A binder for this site has to cover exposed aromatic and aliphatic side chains while also satisfying the charged and polar groups scattered among them. The target is an HTH merR-type domain-containing protein from the Parcubacteria group, possibly just one domain of it, and the binder is a nanobody. Every structure here is a prediction, and every statement about binding is inferred from those structures, with nothing measured.

Target sequence: MKNKNKKYTAGLRILSAKEAKAQKLVKIGEIAQEYRILPSTINFYTREGLLPEDARSIGGYRLYDRDRALAVLKKIEHLQRAKRCTIEEIKKML

Starting nanobody: QVQLQESGGGLVQAGGSLRLSCAASGSTLRIDIMGWYRQAPGKLRELVAAILDTGRTFYADSVKGRFTISRDNAKNTVYLQMNSLKAEDTAVYYCNAVLVDSDDLEDYWGQGTQVTVSS

Computed backbone of the complex, before any changes:
């Protein structure tokens, strides 16, 4: 098993493809394409606690509510444009 | 594969400065994020600073105003200028690089370099 999803087993919902579709959850790639940001940046934000994922797929991919994710990304960008916020400060404001 | 090589660690007195460097090699890959994490004995690894390929930076509260991260994209190298060092900064510092890959995201870690701040 690849190691990319090892950290997220406790307390996290794991959804089949059918369940994820029914809840309208999307993978990082769709968010990255829509917001015009690299997928690795979204992964970084999730890893550092700025953009929590909503679920995991059975295959280990991170799943997000599209509208919530886009709203959080917009807020991170706004705070970062001031160039004065630490990551902890951004977390407090989200 | 990408390999990360840290340098610049060592022993320094409180109030002193160190400059860490981390060079990524073996790469035709685009590196989106480079950064520094640290781990003190008995503690979890924590983010110190990160820098995106756009130049956007992120810092932990504990180092803001004292540490500065920068990168040279032509050399795939990230730097951490550490000023006003404190005993609490004593840790192994690890370089991290995150590469662009659609849905199969990978990151790479260096071996670590020890920073020890004496009083």

Numbering runs sequentially along each chain, without an antibody scheme. Replacements are always in the binder, and each round is compared with the current lead, initially the starting nanobody.

Round one makes F58->Y in CDR2, where the phenylalanine rests against target F44, Y45, Q80 and I90. The variant is predicted to bind more weakly. It has no reliable pose, but the added hydroxyl may be costly to bury in these largely nonpolar surroundings.

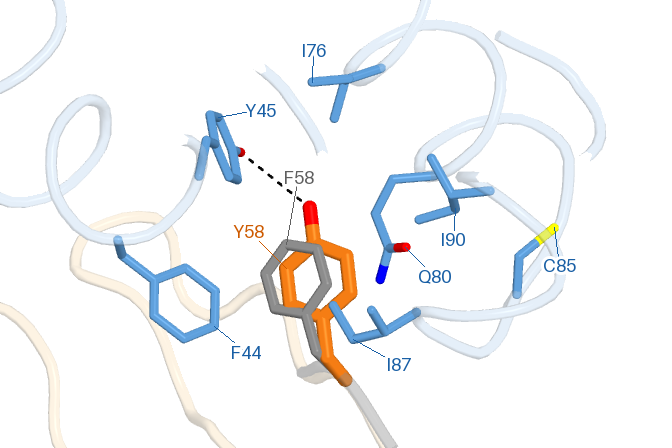
F58->Y near target F44, Y45, Q80 and I90, with the old side chain gray, the new one orange and target residues blue. In every panel, a dashed line is a polar contact in that particular model; the discussion ignores those that don't recur across predictions.

Round two pairs D32->E in CDR1 with L52->I in CDR2. D32 lies against target L38 and hydrogen-bonds to S40 and T41, while L52 only grazes T41. The pair is inferior by the score, and its placement is uncertain. A longer acid might overshoot those hydrogen bonds, though either replacement could be responsible.

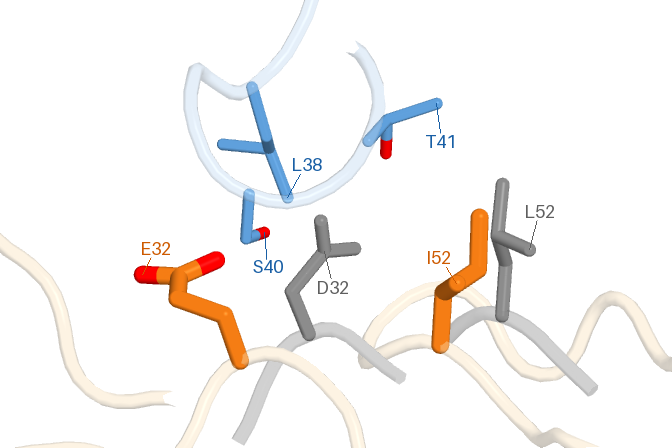
D32->E and L52->I beside target L38, S40 and T41.

Next comes I33->T, at a CDR1 residue that contacts target F44. Predicted binding is essentially unchanged, so the current lead stays. The threonine hydrogen-bonds to target S40, but binder D32 loses its bonds to S40 and T41, suggesting that gains and losses cancel.

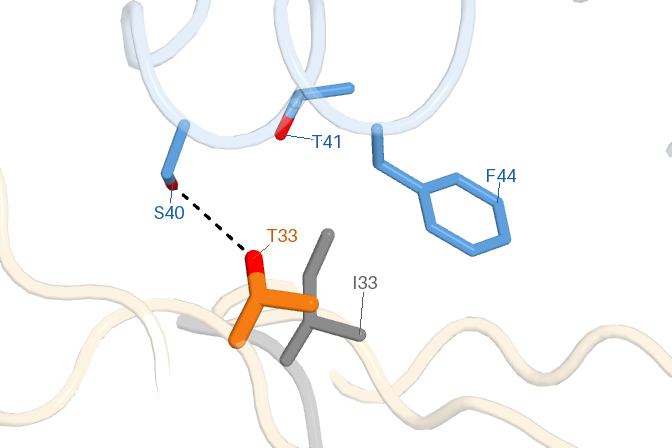
I33->T with target S40, T41 and F44.

Round four combines A50->L in CDR2 with D101->M and L105->Y in CDR3. A50 sits against target F44, D101 brushes P39, and L105 lies on S40 and N43. Together they are predicted to diminish binding sharply. No dependable pose emerges; crowding at position 50 is plausible but is not isolated here.

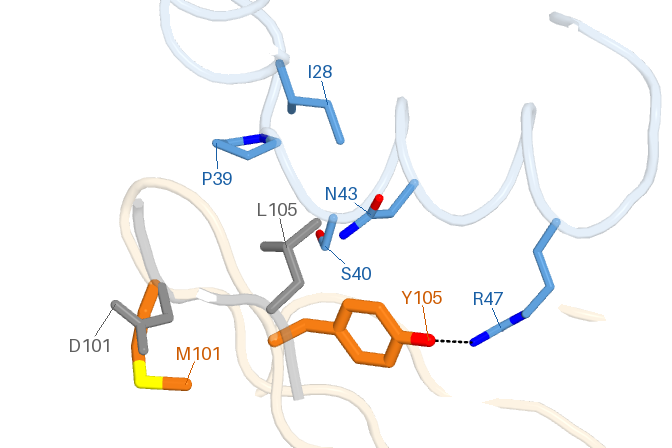
L105->Y and D101->M near target P39, S40 and N43.

In round five, D107->P replaces a CDR3 aspartate that forms a salt bridge with target R47. The variant is far inferior by the score and cannot be placed with confidence. Proline removes the charge and constrains the backbone, and either effect could matter.

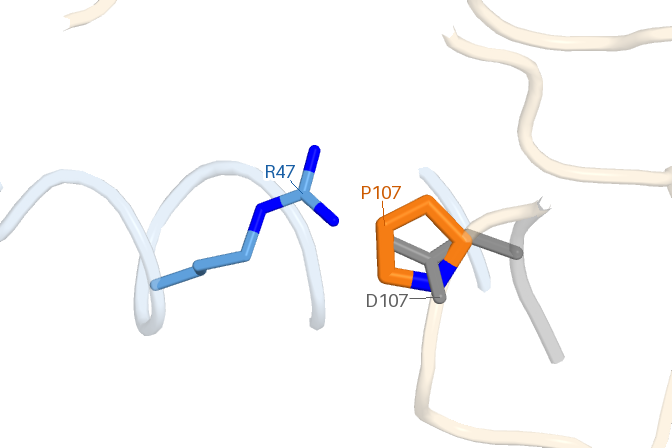
D107->P laid onto the earlier pose, beside target R47.

Round six tries L105->F alone, replacing the leucine on target S40 and N43. This design is predicted to bind more tightly and becomes the current lead. The ring keeps N43 and reaches target R62, while binder L52 gains contact with F44 and binder D32 loses some of its contacts. The benefit may come from this wider adjustment as much as from the ring.

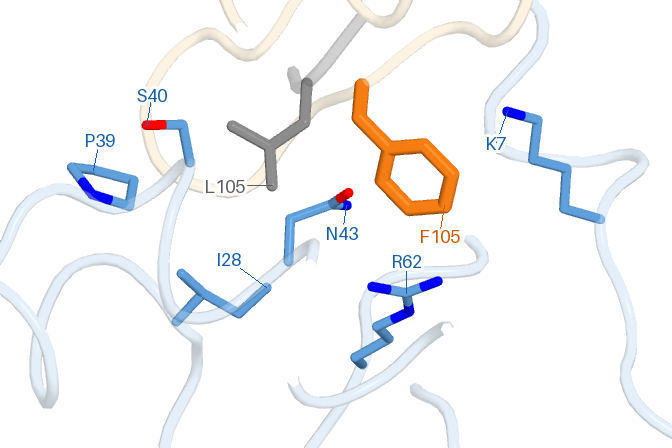
L105->F among target P39, S40, N43 and R62.

Round seven brings L52->F together with V98->M and D104->E in CDR3. L52 now touches target T41 and F44, V98 barely reaches N43 and R47, and D104 pairs with K4 and leans on Y61. The set is predicted to boost binding, and all three carry forward. In a shifted pose, F52 retains T41 and F44, M98 lies against N43, F44 and R47, and E104 contacts Y61 and hydrogen-bonds to the R62 backbone. Larger side chains probably fill the interface better, but the credit cannot be divided.

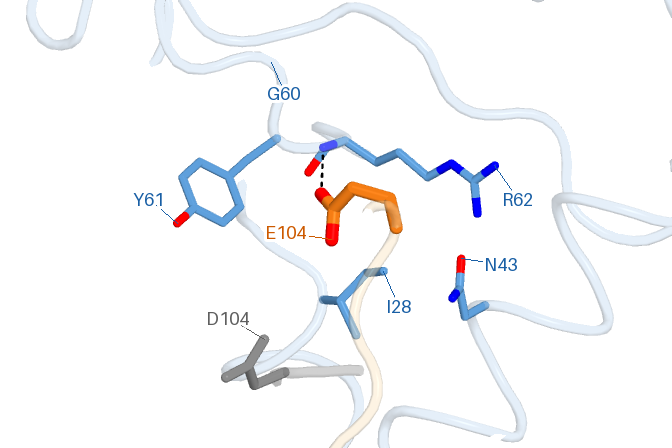
D104->E near target Y61 and R62, with the old binder laid onto the new pose.

Round eight makes F58->L, where the ring touches target F44, Y45, Q80, I87 and I90. The result is superior by the score and takes over as the current lead. Leucine contacts F44, T86 and I87. Since it has fewer partners, the likely advantage is a better fit of a smaller, still nonpolar side chain.

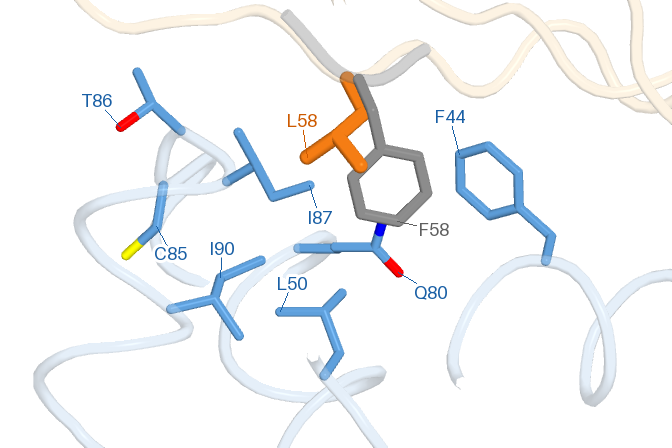
F58->L among target F44, Q80, T86, I87 and I90.

G55->A, in round nine, alters a CDR2 glycine with no persistent target contact. The two designs are about level by the score, and glycine is retained. Alanine makes no lasting contact either, so its methyl group apparently has little to offer.

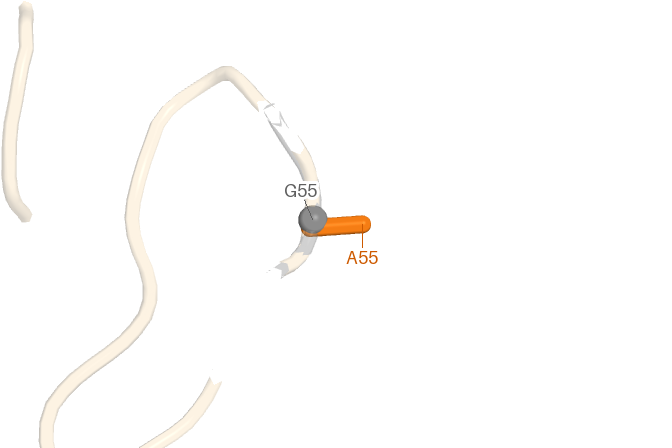
G55->A, with no target residue close enough to be drawn.

Round ten couples D103->G in CDR3 with F105->L. D103 only skims target N43, and F105 by now rests on G60 and Y61. The pair is predicted to bind more tightly and becomes the current lead. Glycine has no stable contact, while leucine settles on target P39, S40 and N43, and binder L47 gains F44. Glycine may let the loop relax. Because the reverse replacement at 105 helped earlier, the preference there probably depends on the surrounding residues.

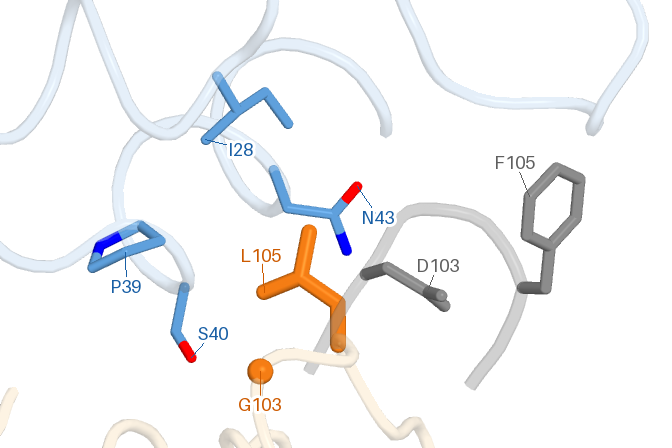
F105->L and D103->G near target P39, S40 and N43, with the old binder laid onto the new pose.

Round eleven introduces L58->R at the leucine touching target F44, T86 and I87. It is predicted to diminish binding greatly. Arginine keeps F44 and I87 and hydrogen-bonds to Q80, but binder Y37, L47 and F52 each lose a packing contact. The hydrogen bond seems poor compensation for putting a long, charged group into a nonpolar patch.

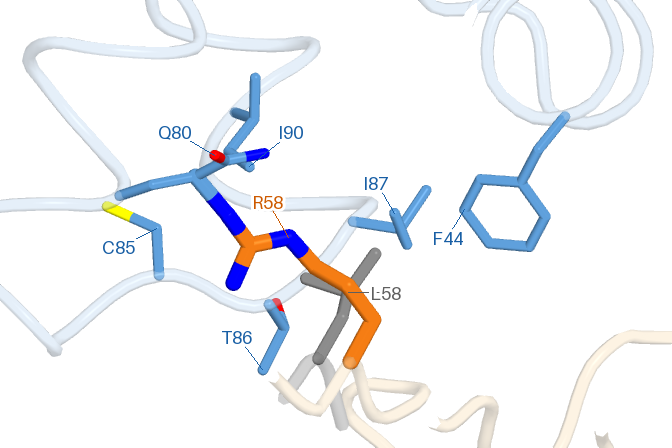
L58->R with target F44, Q80, T86 and I87.

In round twelve, A50->K changes the alanine that sits against target F44. The variant is predicted to bind far more weakly and has no trustworthy pose. There is probably too little room for lysine, as may have been true of leucine, and burying its charge would add to the cost.

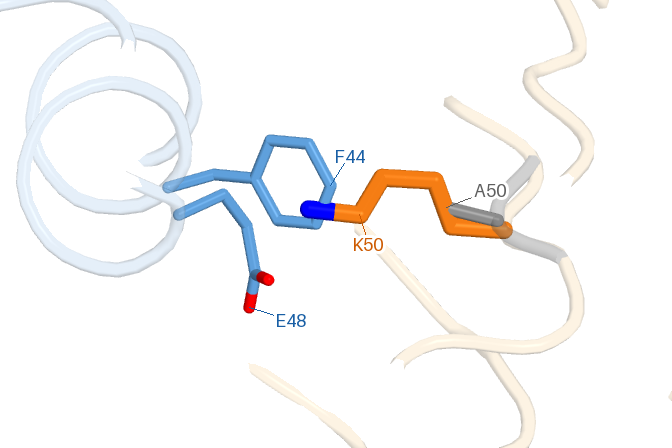
A50->K laid onto the earlier pose, near target F44 and E48.

Round thirteen makes F52->L and R56->I, both in CDR2. F52 covers target T41, F44 and Y45, while binder R56 hydrogen-bonds to Y45 and Q80 and forms a salt bridge with E77. This design is inferior by the score. L52 keeps only F44, and I56 only touches Q80. Both lost packing and lost polar bonds could contribute.

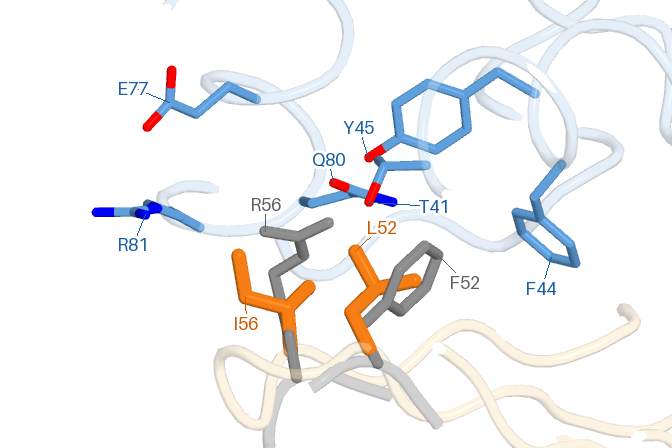
F52->L and R56->I near target T41, F44, Y45, E77 and Q80.

Round fourteen groups I33->V, E104->H and L105->Q. I33 touches target S40, T41 and F44, E104 rests on and hydrogen-bonds to Y61, and L105 covers P39, S40 and N43. Weaker binding is predicted. Histidine preserves both interactions with Y61, but valine keeps only F44 and glutamine moves to target R62. Thinner coverage around S40 is a possible cause.

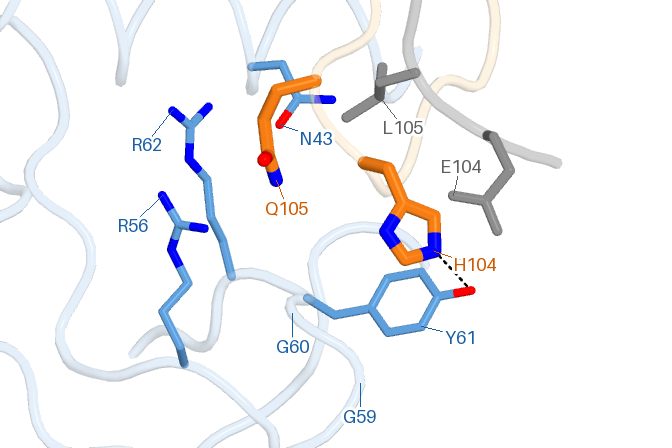
L105->Q and E104->H near target N43, Y61 and R62, with the old binder laid onto the new pose.

Round fifteen joins L58->V with two CDR3 replacements, N96->W and M98->Q. L58 contacts target F44, T86 and I87, N96 hydrogen-bonds to R47, and M98 lies on F44 and R47. By the score the combination is much inferior, and its pose is unresolved. It disturbs the partners of both F44 and R47, so no single replacement can be blamed.

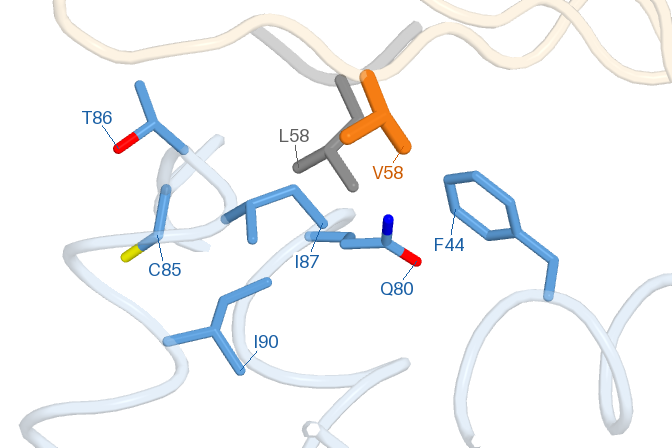
L58->V among target F44, T86, I87 and I90.

E104->F, in round sixteen, replaces the glutamate that contacts and hydrogen-bonds to target Y61. A large drop in binding is predicted. Phenylalanine finds no consistent partner, and in CDR2 binder R56 loses its hydrogen bonds to Y45 and Q80. Position 104 seems to need a polar side chain, though the contacts do not explain the distant losses.

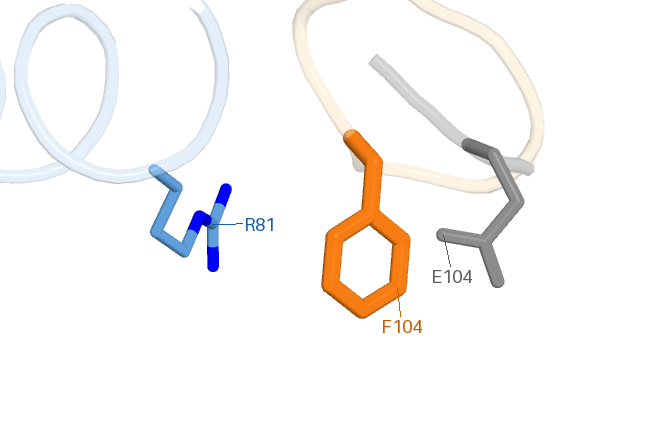
E104->F with target R81, the old binder laid onto the new pose.

Round seventeen makes N96->V and D107->N, where N96 hydrogen-bonds to target R47 and D107 forms a salt bridge with it. The variant is predicted to bind much more weakly, with no convincing pose. Valine's side chain cannot hydrogen-bond and asparagine has no charge, so R47 is probably left poorly satisfied.

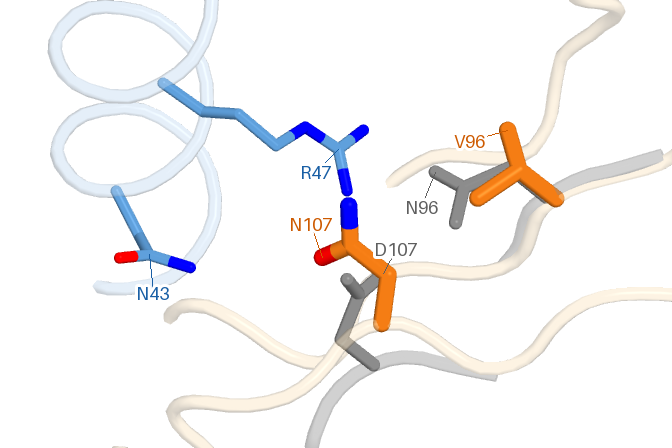
D107->N and N96->V laid onto the earlier pose, near target N43 and R47.

The best design overall is the one from round ten, carrying L52->F, F58->L, V98->M, D103->G and D104->E. It is far superior to the start by the score, and its interface is predicted with confidence.

Final nanobody: QVQLQESGGGLVQAGGSLRLSCAASGSTLRIDIMGWYRQAPGKLRELVAAIFDTGRTLYADSVKGRFTISRDNAKNTVYLQMNSLKAEDTAVYYCNAMLVDSGELEDYWGQGTQVTVSS

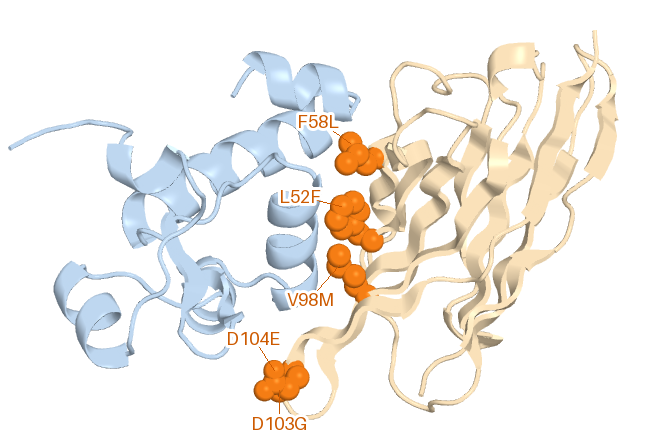
The final complex, with the target pale blue, the binder pale orange and side chains that differ from the start shown as orange spheres.

The predictions favor a close nonpolar shell around target F44, supplied by binder I33, L47, A50, F52, L58 and M98. Within it, position 50 appears to need a small side chain, and leucine is the best residue tried at 58.

Around that shell they favor matched polar partners: binder N96 and D107 for target R47, binder R56 for target Y45, E77 and Q80, binder D32 for target S40, and a hydrogen-bonding residue at 104 for target Y61. A hydrophobic residue at 105 covers the area around target N43, with its best size depending on context. Binder Y37, Y59, D61 and K64 also make hydrogen bonds to the target, but were never varied.

The predictions argue against bulk or charge at 50, tyrosine or arginine at 58, phenylalanine at 104, and stripping target R47 of its partners. Preferences drawn only from grouped replacements remain the least certain.